User: The target is quinol monooxygenase YgiN from Pseudonocardia endophytica: MVARYRTAPADADDVARLLVDYAPQVRDEPGCVSFVAARSPDDPASFVLLEHYRDQSAFDQHVNSEHYAAVARDKIRPLLTERAVEFYDTVE
The starting nanobody, numbered sequentially along its chain, is: QVQLVESGGGLVQAGGSLRLSCAASGSVSSIYDNGWYRQAPGKERELVAAINVGNGSTYYADSVKGRFTISRDNAKNTVYLQMNSLKPEDTAVYYCAAESKRYGRDYWGQGTQVTVSS

Structure prediction before any mutation:
């Protein structure tokens, strides 16, 4: 899964801090293979999230988790001006 | 594919109430989150309320807490926004949104106008 975020410039540092807090909680999920949040060096209000879950059930557990609601939905999403998510299957 | 259709908008006096509905059709089993957004003229679209399909947890913007209630009828795949104690500042086009775990994108309705007169 690839997620792309954009914020207002004034909110960009807050979103970065929220992602730092959020990422370890996602990585602690039994079904999370990897989670990387990166910020564009040329556009500090632009972020990409590279998320890999073992299967659909693992993704369901992720979106139903307390930390998804408390951080991703309740704190990060209200600060986003743009949000796009695309799903991929790994080639391996 | 998911299709969303909003209804229930209209003109109401300040202090009044409206109930918005958003009916989903298509690949509805893939929806994991629903939201209501609003956009007033000349302003950015803002998230007003959200509900998680799996666990029922809710989010409200500070500007609507205590006045608006989001709910979902899972059997009908319909999301509601009960808007009480309406203020002129609540005047906007209200959009229903859904997030899908199968298609990895947000789906949006066409919007419904809510106008609150003083």
């Amino acid at each position: 899964m690839v997620a792309r975020y954009r914020t207002a410039p004034a909110d960009a540092d807050d979103v970065a801090r929220l992602l730092v807090d959020y990422a370890p909680q996602v990585r602690d999920e039994p079904g999370c293979v990897s989670f990387v949040a990166a910020r564009s060096p040329d556009d500090p209000a632009s972020f990409v999230l590279l998320e890999h879950y073992r299967d659909q059930s693992a993704f369901d557990q992720h979106v139903n988790s307390e930390h998804y609601a408390a951080v991703a939905r309740d704190k990060i999403r209200p600060l986003l001006t743009e949000r796009a998510v695309e799903f991929y299957d790994t080639v391996e | 594919q998911v299709q969303l259709v909003e209804s229930g908008g209209g003109l109401v006096q300040a202090g009044g109430s409206l109930r918005l509905s958003c009916a989903a059709s298509g690949s509805v089993s893939s929806i994991y989150d629903n939201g209501w957004y609003r956009q007033a003229p000349g302003k950015e679209r803002e998230l007003v309320a959200a509900i998680n399909v799996g666990n029922g947890s809710t989010y409200y913007a500070d500007s609507v807490k205590g006045r608006f209630t989001i709910s979902r009828d899972n059997a009908k795949n319909t999301v509601y926004l009960q808007m009480n104690s309406l203020k002129p500042e609540d005047t906007a086009v209200y959009y229903c949104a859904a997030e899908s775990k199968r298609y990895g994108r947000d789906y949006w309705g066409q919007g419904t106008q809510v106008t609150v007169s003083s």

Advisor: All structures and binding effects discussed here are inferred by computation, not observed in experiments.

User: What does Y32N+N52R+D106R do to the starting design?

Advisor: It scores far below the start, which remains the current lead. Originally, binder Y32 in CDR1 rests against target F59 and V63, N52 in CDR2 hydrogen-bonds to the V63 backbone, and D106 in CDR3 forms a salt bridge with target R83. The variant has no reliable modelled pose. Lost aromatic contact and charge repulsion with R83 are plausible causes, though neither is isolated.

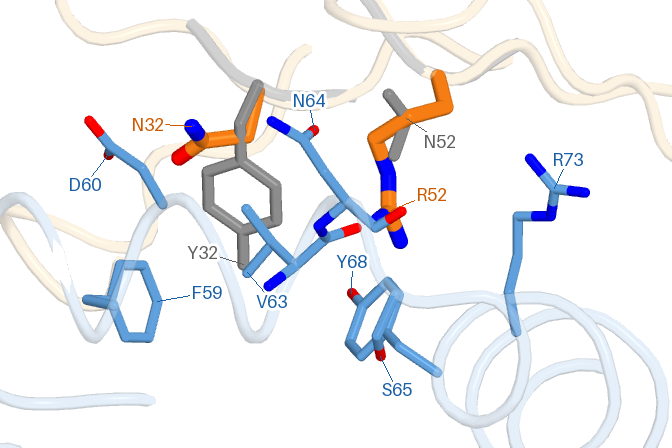
N52R and Y32N near target F59, V63 and N64, overlaid on the earlier pose, with old side chains gray, new ones orange and target residues blue. Throughout, dashed lines are the polar contacts of just the one model drawn; some don't hold up in repeat predictions, and the text doesn't count them.

User: What about N52H+G54R+N55L+D106M?

Advisor: Computed binding goes up, and this becomes the current lead. In CDR2, H52 keeps the hydrogen bond to the target V63 backbone, and both H52 and R54 lie against target N64, which glycine only brushed. L55 gives up a hydrogen bond to the N64 backbone, and M106 gives up the R83 salt bridge. Elsewhere, binder Y32 gains contact and a hydrogen bond with target Y68, and binder D33 pairs with target R73, while binder T58 loses its backbone bond to R73. The added contacts may outweigh the losses, but no single substitution can be credited.

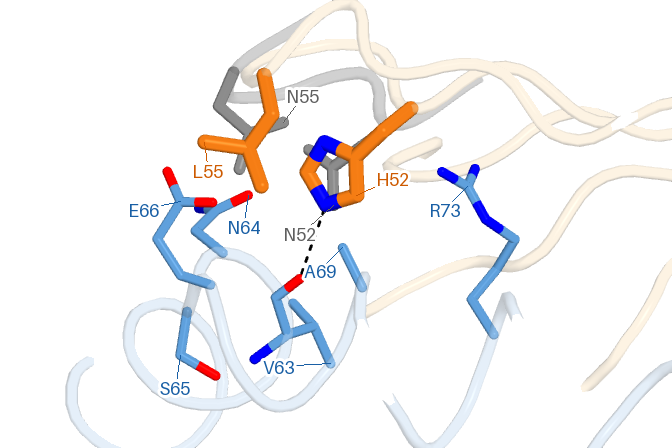
N52H and N55L beside target V63, N64, S65, E66 and A69.

User: How does Y32M+K101N+R102L+G104I compare?

Advisor: It is predicted to be very damaging, so the current lead stays. Binder Y32 has been touching target V63 and Y68, and K101 in CDR3 engages target Q56, F59 and D60. Binder R102 and G104 only graze the target. The variant cannot be placed with confidence. Removing the aromatic ring or restricting CDR3 by replacing its glycine might contribute.

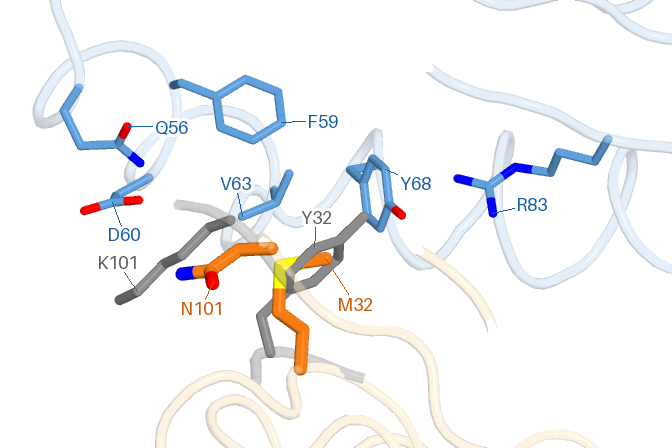
K101N and Y32M with target Q56, F59, D60, V63 and Y68.

User: And D33E+H52N+E99L+K101S?

Advisor: This variant is far inferior by the score and is dropped. It alters binder D33, paired with target R73 and R77; E99, paired with target R77 and R83; H52, against target N64; and K101, paired with target D60. With so many contacts changed and no dependable pose, the cause remains open.

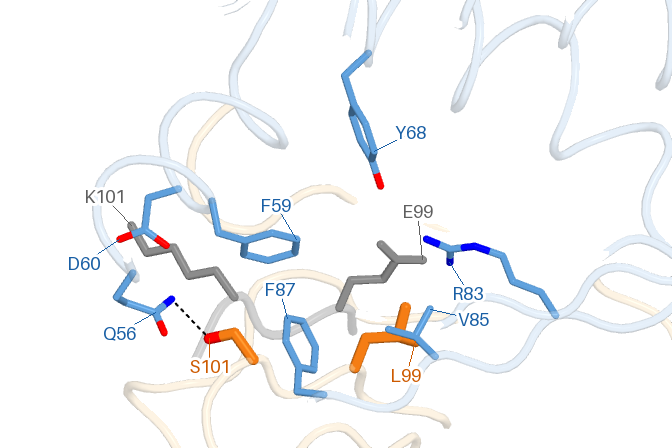
K101S and E99L near target F59, D60, Y68 and R83.

User: What happens with Y32N+D33N?

Advisor: Computed binding goes down sharply, leaving the current lead in place. The first substitution removes the ring beside target V63 and Y68, and the second removes the charge facing target R73 and R77. No trustworthy pose emerges, which suggests that at least one of these CDR1 features matters greatly.

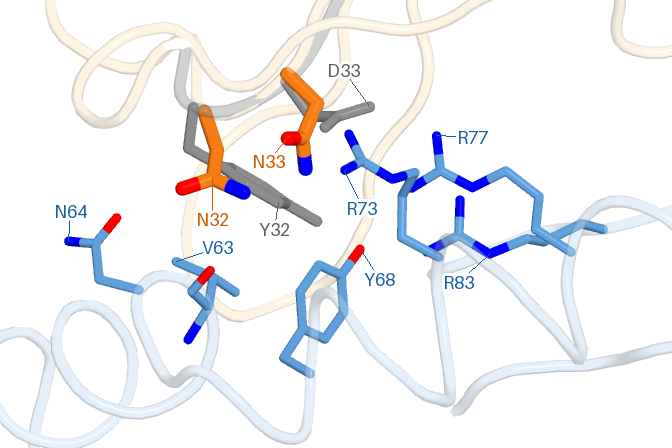
Y32N and D33N overlaid on the earlier pose, near target V63, Y68, R73 and R77.

User: How does D33Y+Y59W+E99Q fare?

Advisor: It scores far below the current lead and is set aside. Binder D33 and E99 both lose the negative charge that complements target R73, R77 and R83. Binder Y59, which lies along target R73, D74 and P78, becomes bulkier. The binding arrangement is uncertain, so lost charge pairing is only a possible explanation.

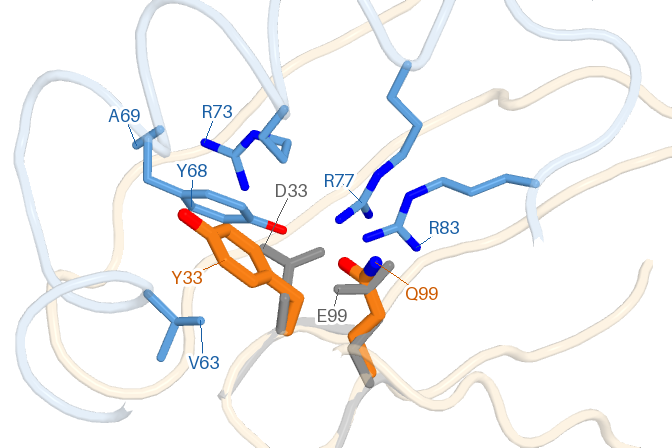
D33Y and E99Q overlaid on the earlier pose, with target R73, R77 and R83.

User: What does I51L do by itself?

Advisor: It is computed to be strongly unfavorable, so I51 stays. Both isoleucine and leucine at this CDR2 position only skim target R73, and the contacts do not explain the drop. The different branching might disturb how the nanobody supports its loop.

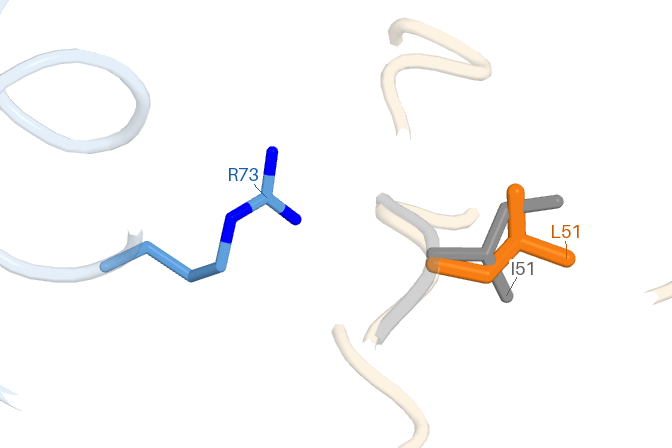
I51L near target R73.

User: What is the result for D33Q+L55Q?

Advisor: The pair is predicted to be severely damaging and is not kept. Binder D33 has salt bridges to target R73 and R77, whereas L55 only brushes target N64, S65, E66 and A69. The variant finds no convincing pose. Glutamine is longer than aspartate and uncharged, making position 33 the likelier cause.

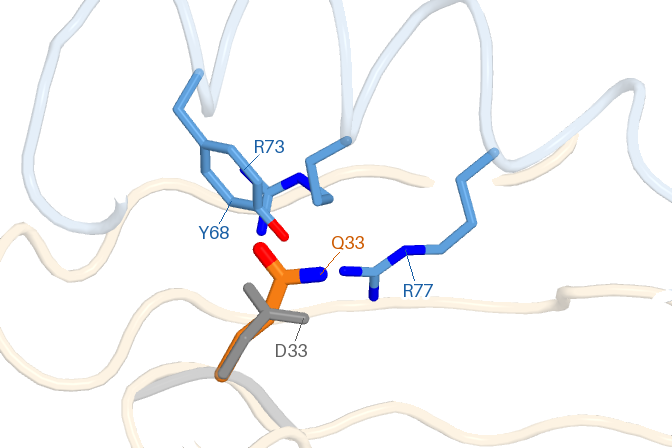
D33Q overlaid on the earlier pose, beside target Y68, R73 and R77.

User: What about K101S alone?

Advisor: It scores above the current lead and replaces it. Like lysine, binder S101 makes a backbone hydrogen bond to target Q56 and sits against target F59, but it meets target D60 through a hydrogen bond instead of a salt bridge. A short hydroxyl side chain may do this job with less flexibility to give up. The earlier drop in a variant containing K101S therefore probably comes from the accompanying substitutions.

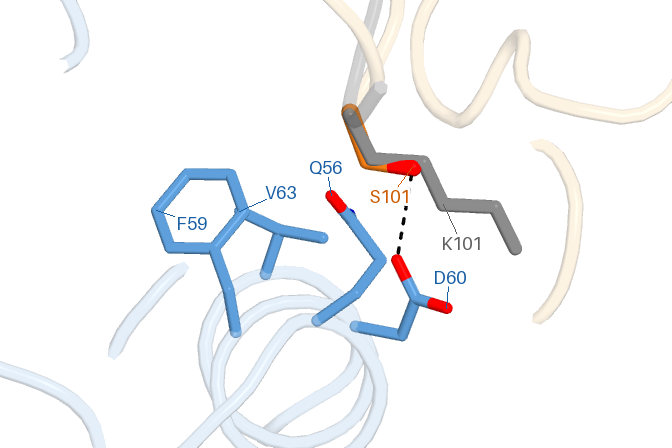
K101S with target Q56, F59, D60 and V63.

User: How does Y32F+Y103D turn out?

Advisor: It is predicted to be advantageous, and both substitutions carry forward. Binder F32 stays against target V63 and Y68 without the hydrogen bond to Y68, suggesting that the ring matters more than the hydroxyl. Binder position 103 only grazes target F87 either way. Binder D33 also loses its bridge to target R77, and binder R102 its contact with target Q56, so the contacts leave the gain unexplained.

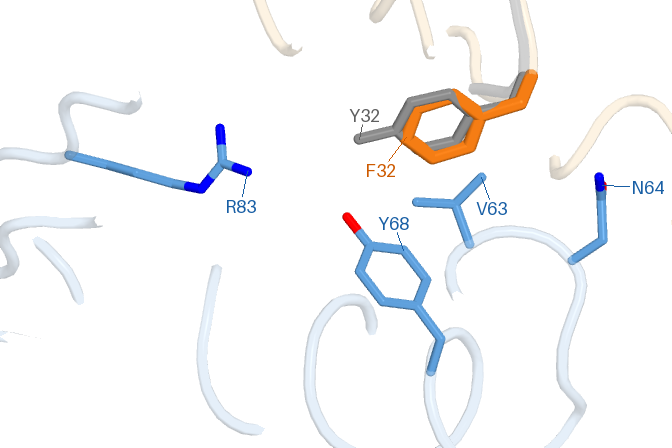
Y32F beside target V63, N64 and Y68.

User: What does T58W do?

Advisor: Computed binding goes down, and T58 is retained. At this CDR2 position, threonine and tryptophan alike make only marginal contact with target R73 and D74. The large ring adds no firm contact, and the reason for the loss is unclear.

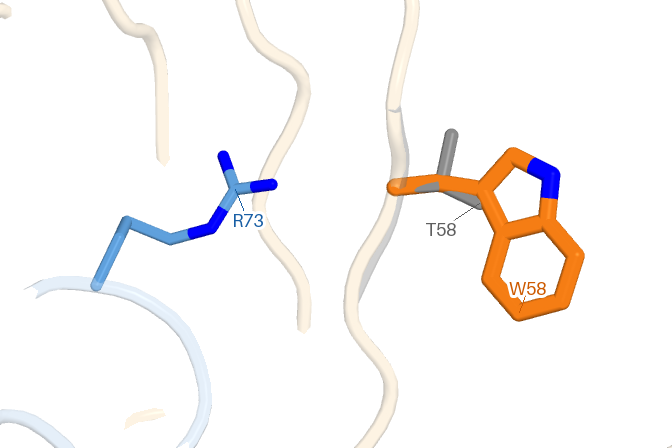
T58W near target R73.

User: And S57L?

Advisor: It is inferior by the score, so the current lead holds. Binder S57 hydrogen-bonds to target R73 through both its backbone and its side chain. Leucine keeps only the backbone bond, and binder Y59 also loses contact with R73. The hydroxyl probably helps hold this arginine against CDR2.

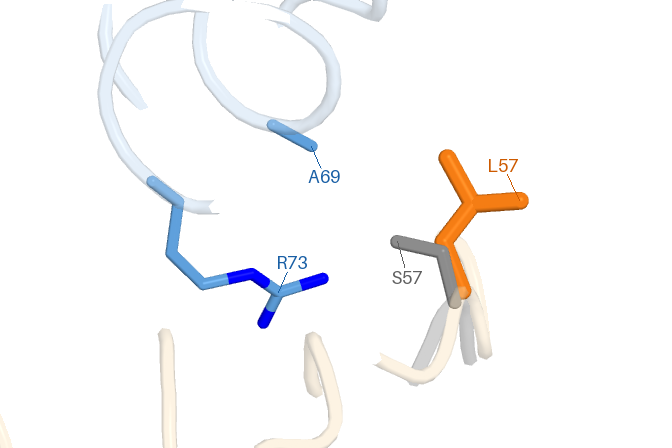
S57L with target A69 and R73.

User: What comes of E99L+S100D+M106D?

Advisor: The combination is computed to be favorable and becomes the current lead. Binder L99 gives up glutamate's hydrogen bond to target Y68 and salt bridges to target R77 and R83, touching them only lightly. However, the restored D106 pairs with R83, binder D33 regains R77, and framework L47 adds contact with target P78. Binder position 100 has no lasting target contact before or after. These arginines apparently can do without E99 when other acids partner them, though the individual effects are not separated.

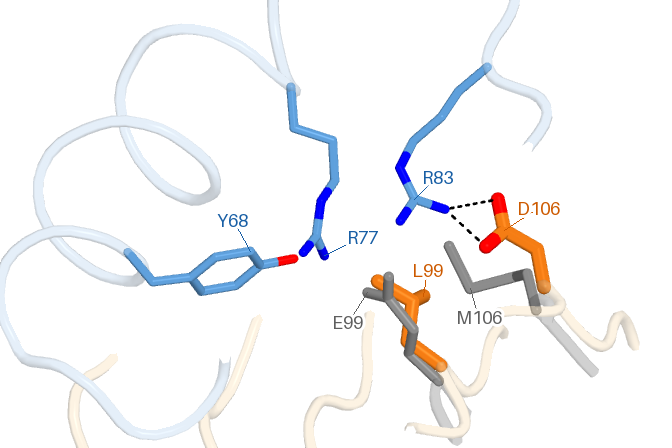
E99L and M106D near target Y68, R77 and R83.

User: How does D33Y+R54T compare?

Advisor: It scores far below the current lead and is discarded. Binder D33 has been bridging target R73 and R77, and R54 resting on target N64. The variant has no credible pose. Every variant replacing D33 fares badly, even with glutamate, which suggests that both charge and length matter, although D33 is never changed alone.

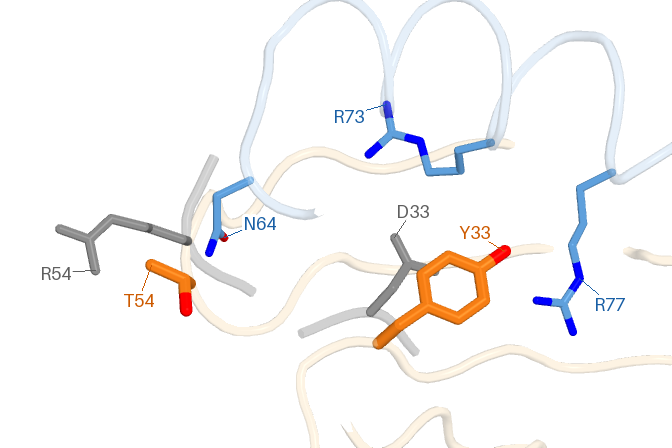
D33Y and R54T with target N64, R73 and R77.

User: What about H52Y+R54K+S57T+L99I?

Advisor: Computed binding goes down steeply, so none is kept. Binder Y52 preserves the bond to the target V63 backbone but lies against target Y68, A69 and R73 instead of N64, which K54 hardly reaches. T57 keeps both bonds to R73, and I99 stays peripheral. Binder E44 gains contact with target T81, but binder D33 loses its R73 salt bridge, and binder A50 and Y59 lose their R73 contacts. The larger ring at 52 may disrupt the fit around this arginine.

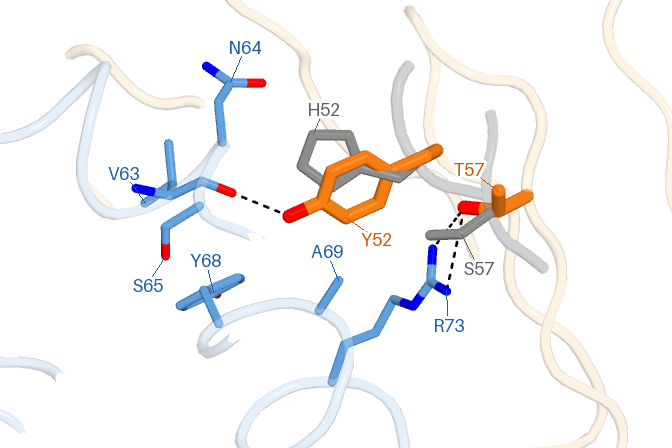
H52Y and S57T among target V63, N64, Y68, A69 and R73.

User: What does L55V+Y59D do?

Advisor: It is predicted to be highly damaging, and the current lead stands. Binder V55 gains firmer contact with target A69. However, where binder Y59 spans target R73, D74 and P78, aspartate retains only D74 and brings like charges together. Repulsion and lost aromatic contact are the likely causes.

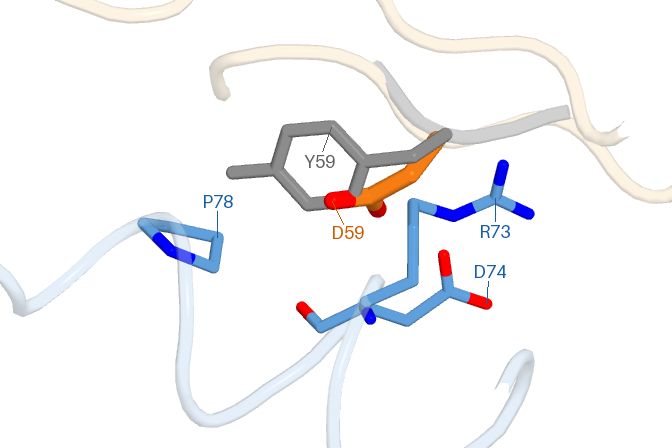
Y59D beside target R73, D74 and P78.

User: Which design is best overall, and what does this target want from a binder?

Advisor: The best design carries Y32F+N52H+G54R+N55L+E99L+S100D+K101S+Y103D. It scores far above the start and has a confidently predicted interface: QVQLVESGGGLVQAGGSLRLSCAASGSVSSIFDNGWYRQAPGKERELVAAIHVRLGSTYYADSVKGRFTISRDNAKNTVYLQMNSLKPEDTAVYYCAALDSRDGRDYWGQGTQVTVSS

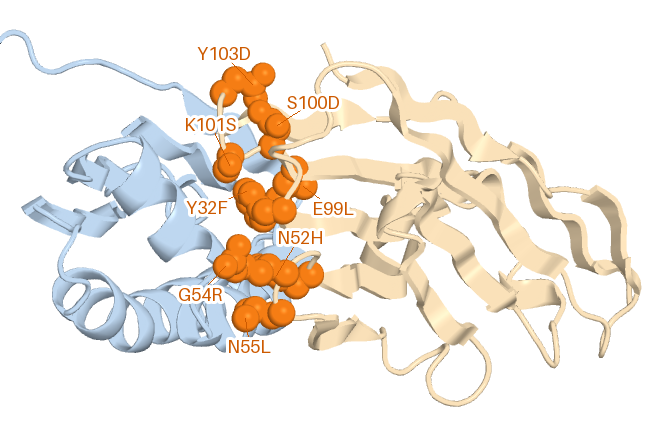
The whole final complex, with the target pale blue, the binder pale orange and side chains that differ from the start as orange spheres.

The predictions favor short acidic side chains facing the target's arginines: binder D33 for R73 and R77, and binder D106 for R83, though an earlier lead manages without the latter. Target R73 appears central, also meeting binder A50, the hydroxyl of S57 and the ring of Y59. That ring extends over target D74 and P78, while framework L47 covers target R77 and P78.

Along the neighboring target surface, the predictions favor an aromatic ring at binder 32 against V63 and Y68, histidine at 52 bonding to the V63 backbone, and arginine at 54 against N64. A small serine at binder 101 suits target Q56, F59 and D60.

On their own, leucine at binder 51 or 57 and tryptophan at 58 lower predicted binding. From combined substitutions, and so less certainly, the predictions also argue against replacing D33, removing the ring at 32, enlarging 52, or placing an acid at 59 beside target D74.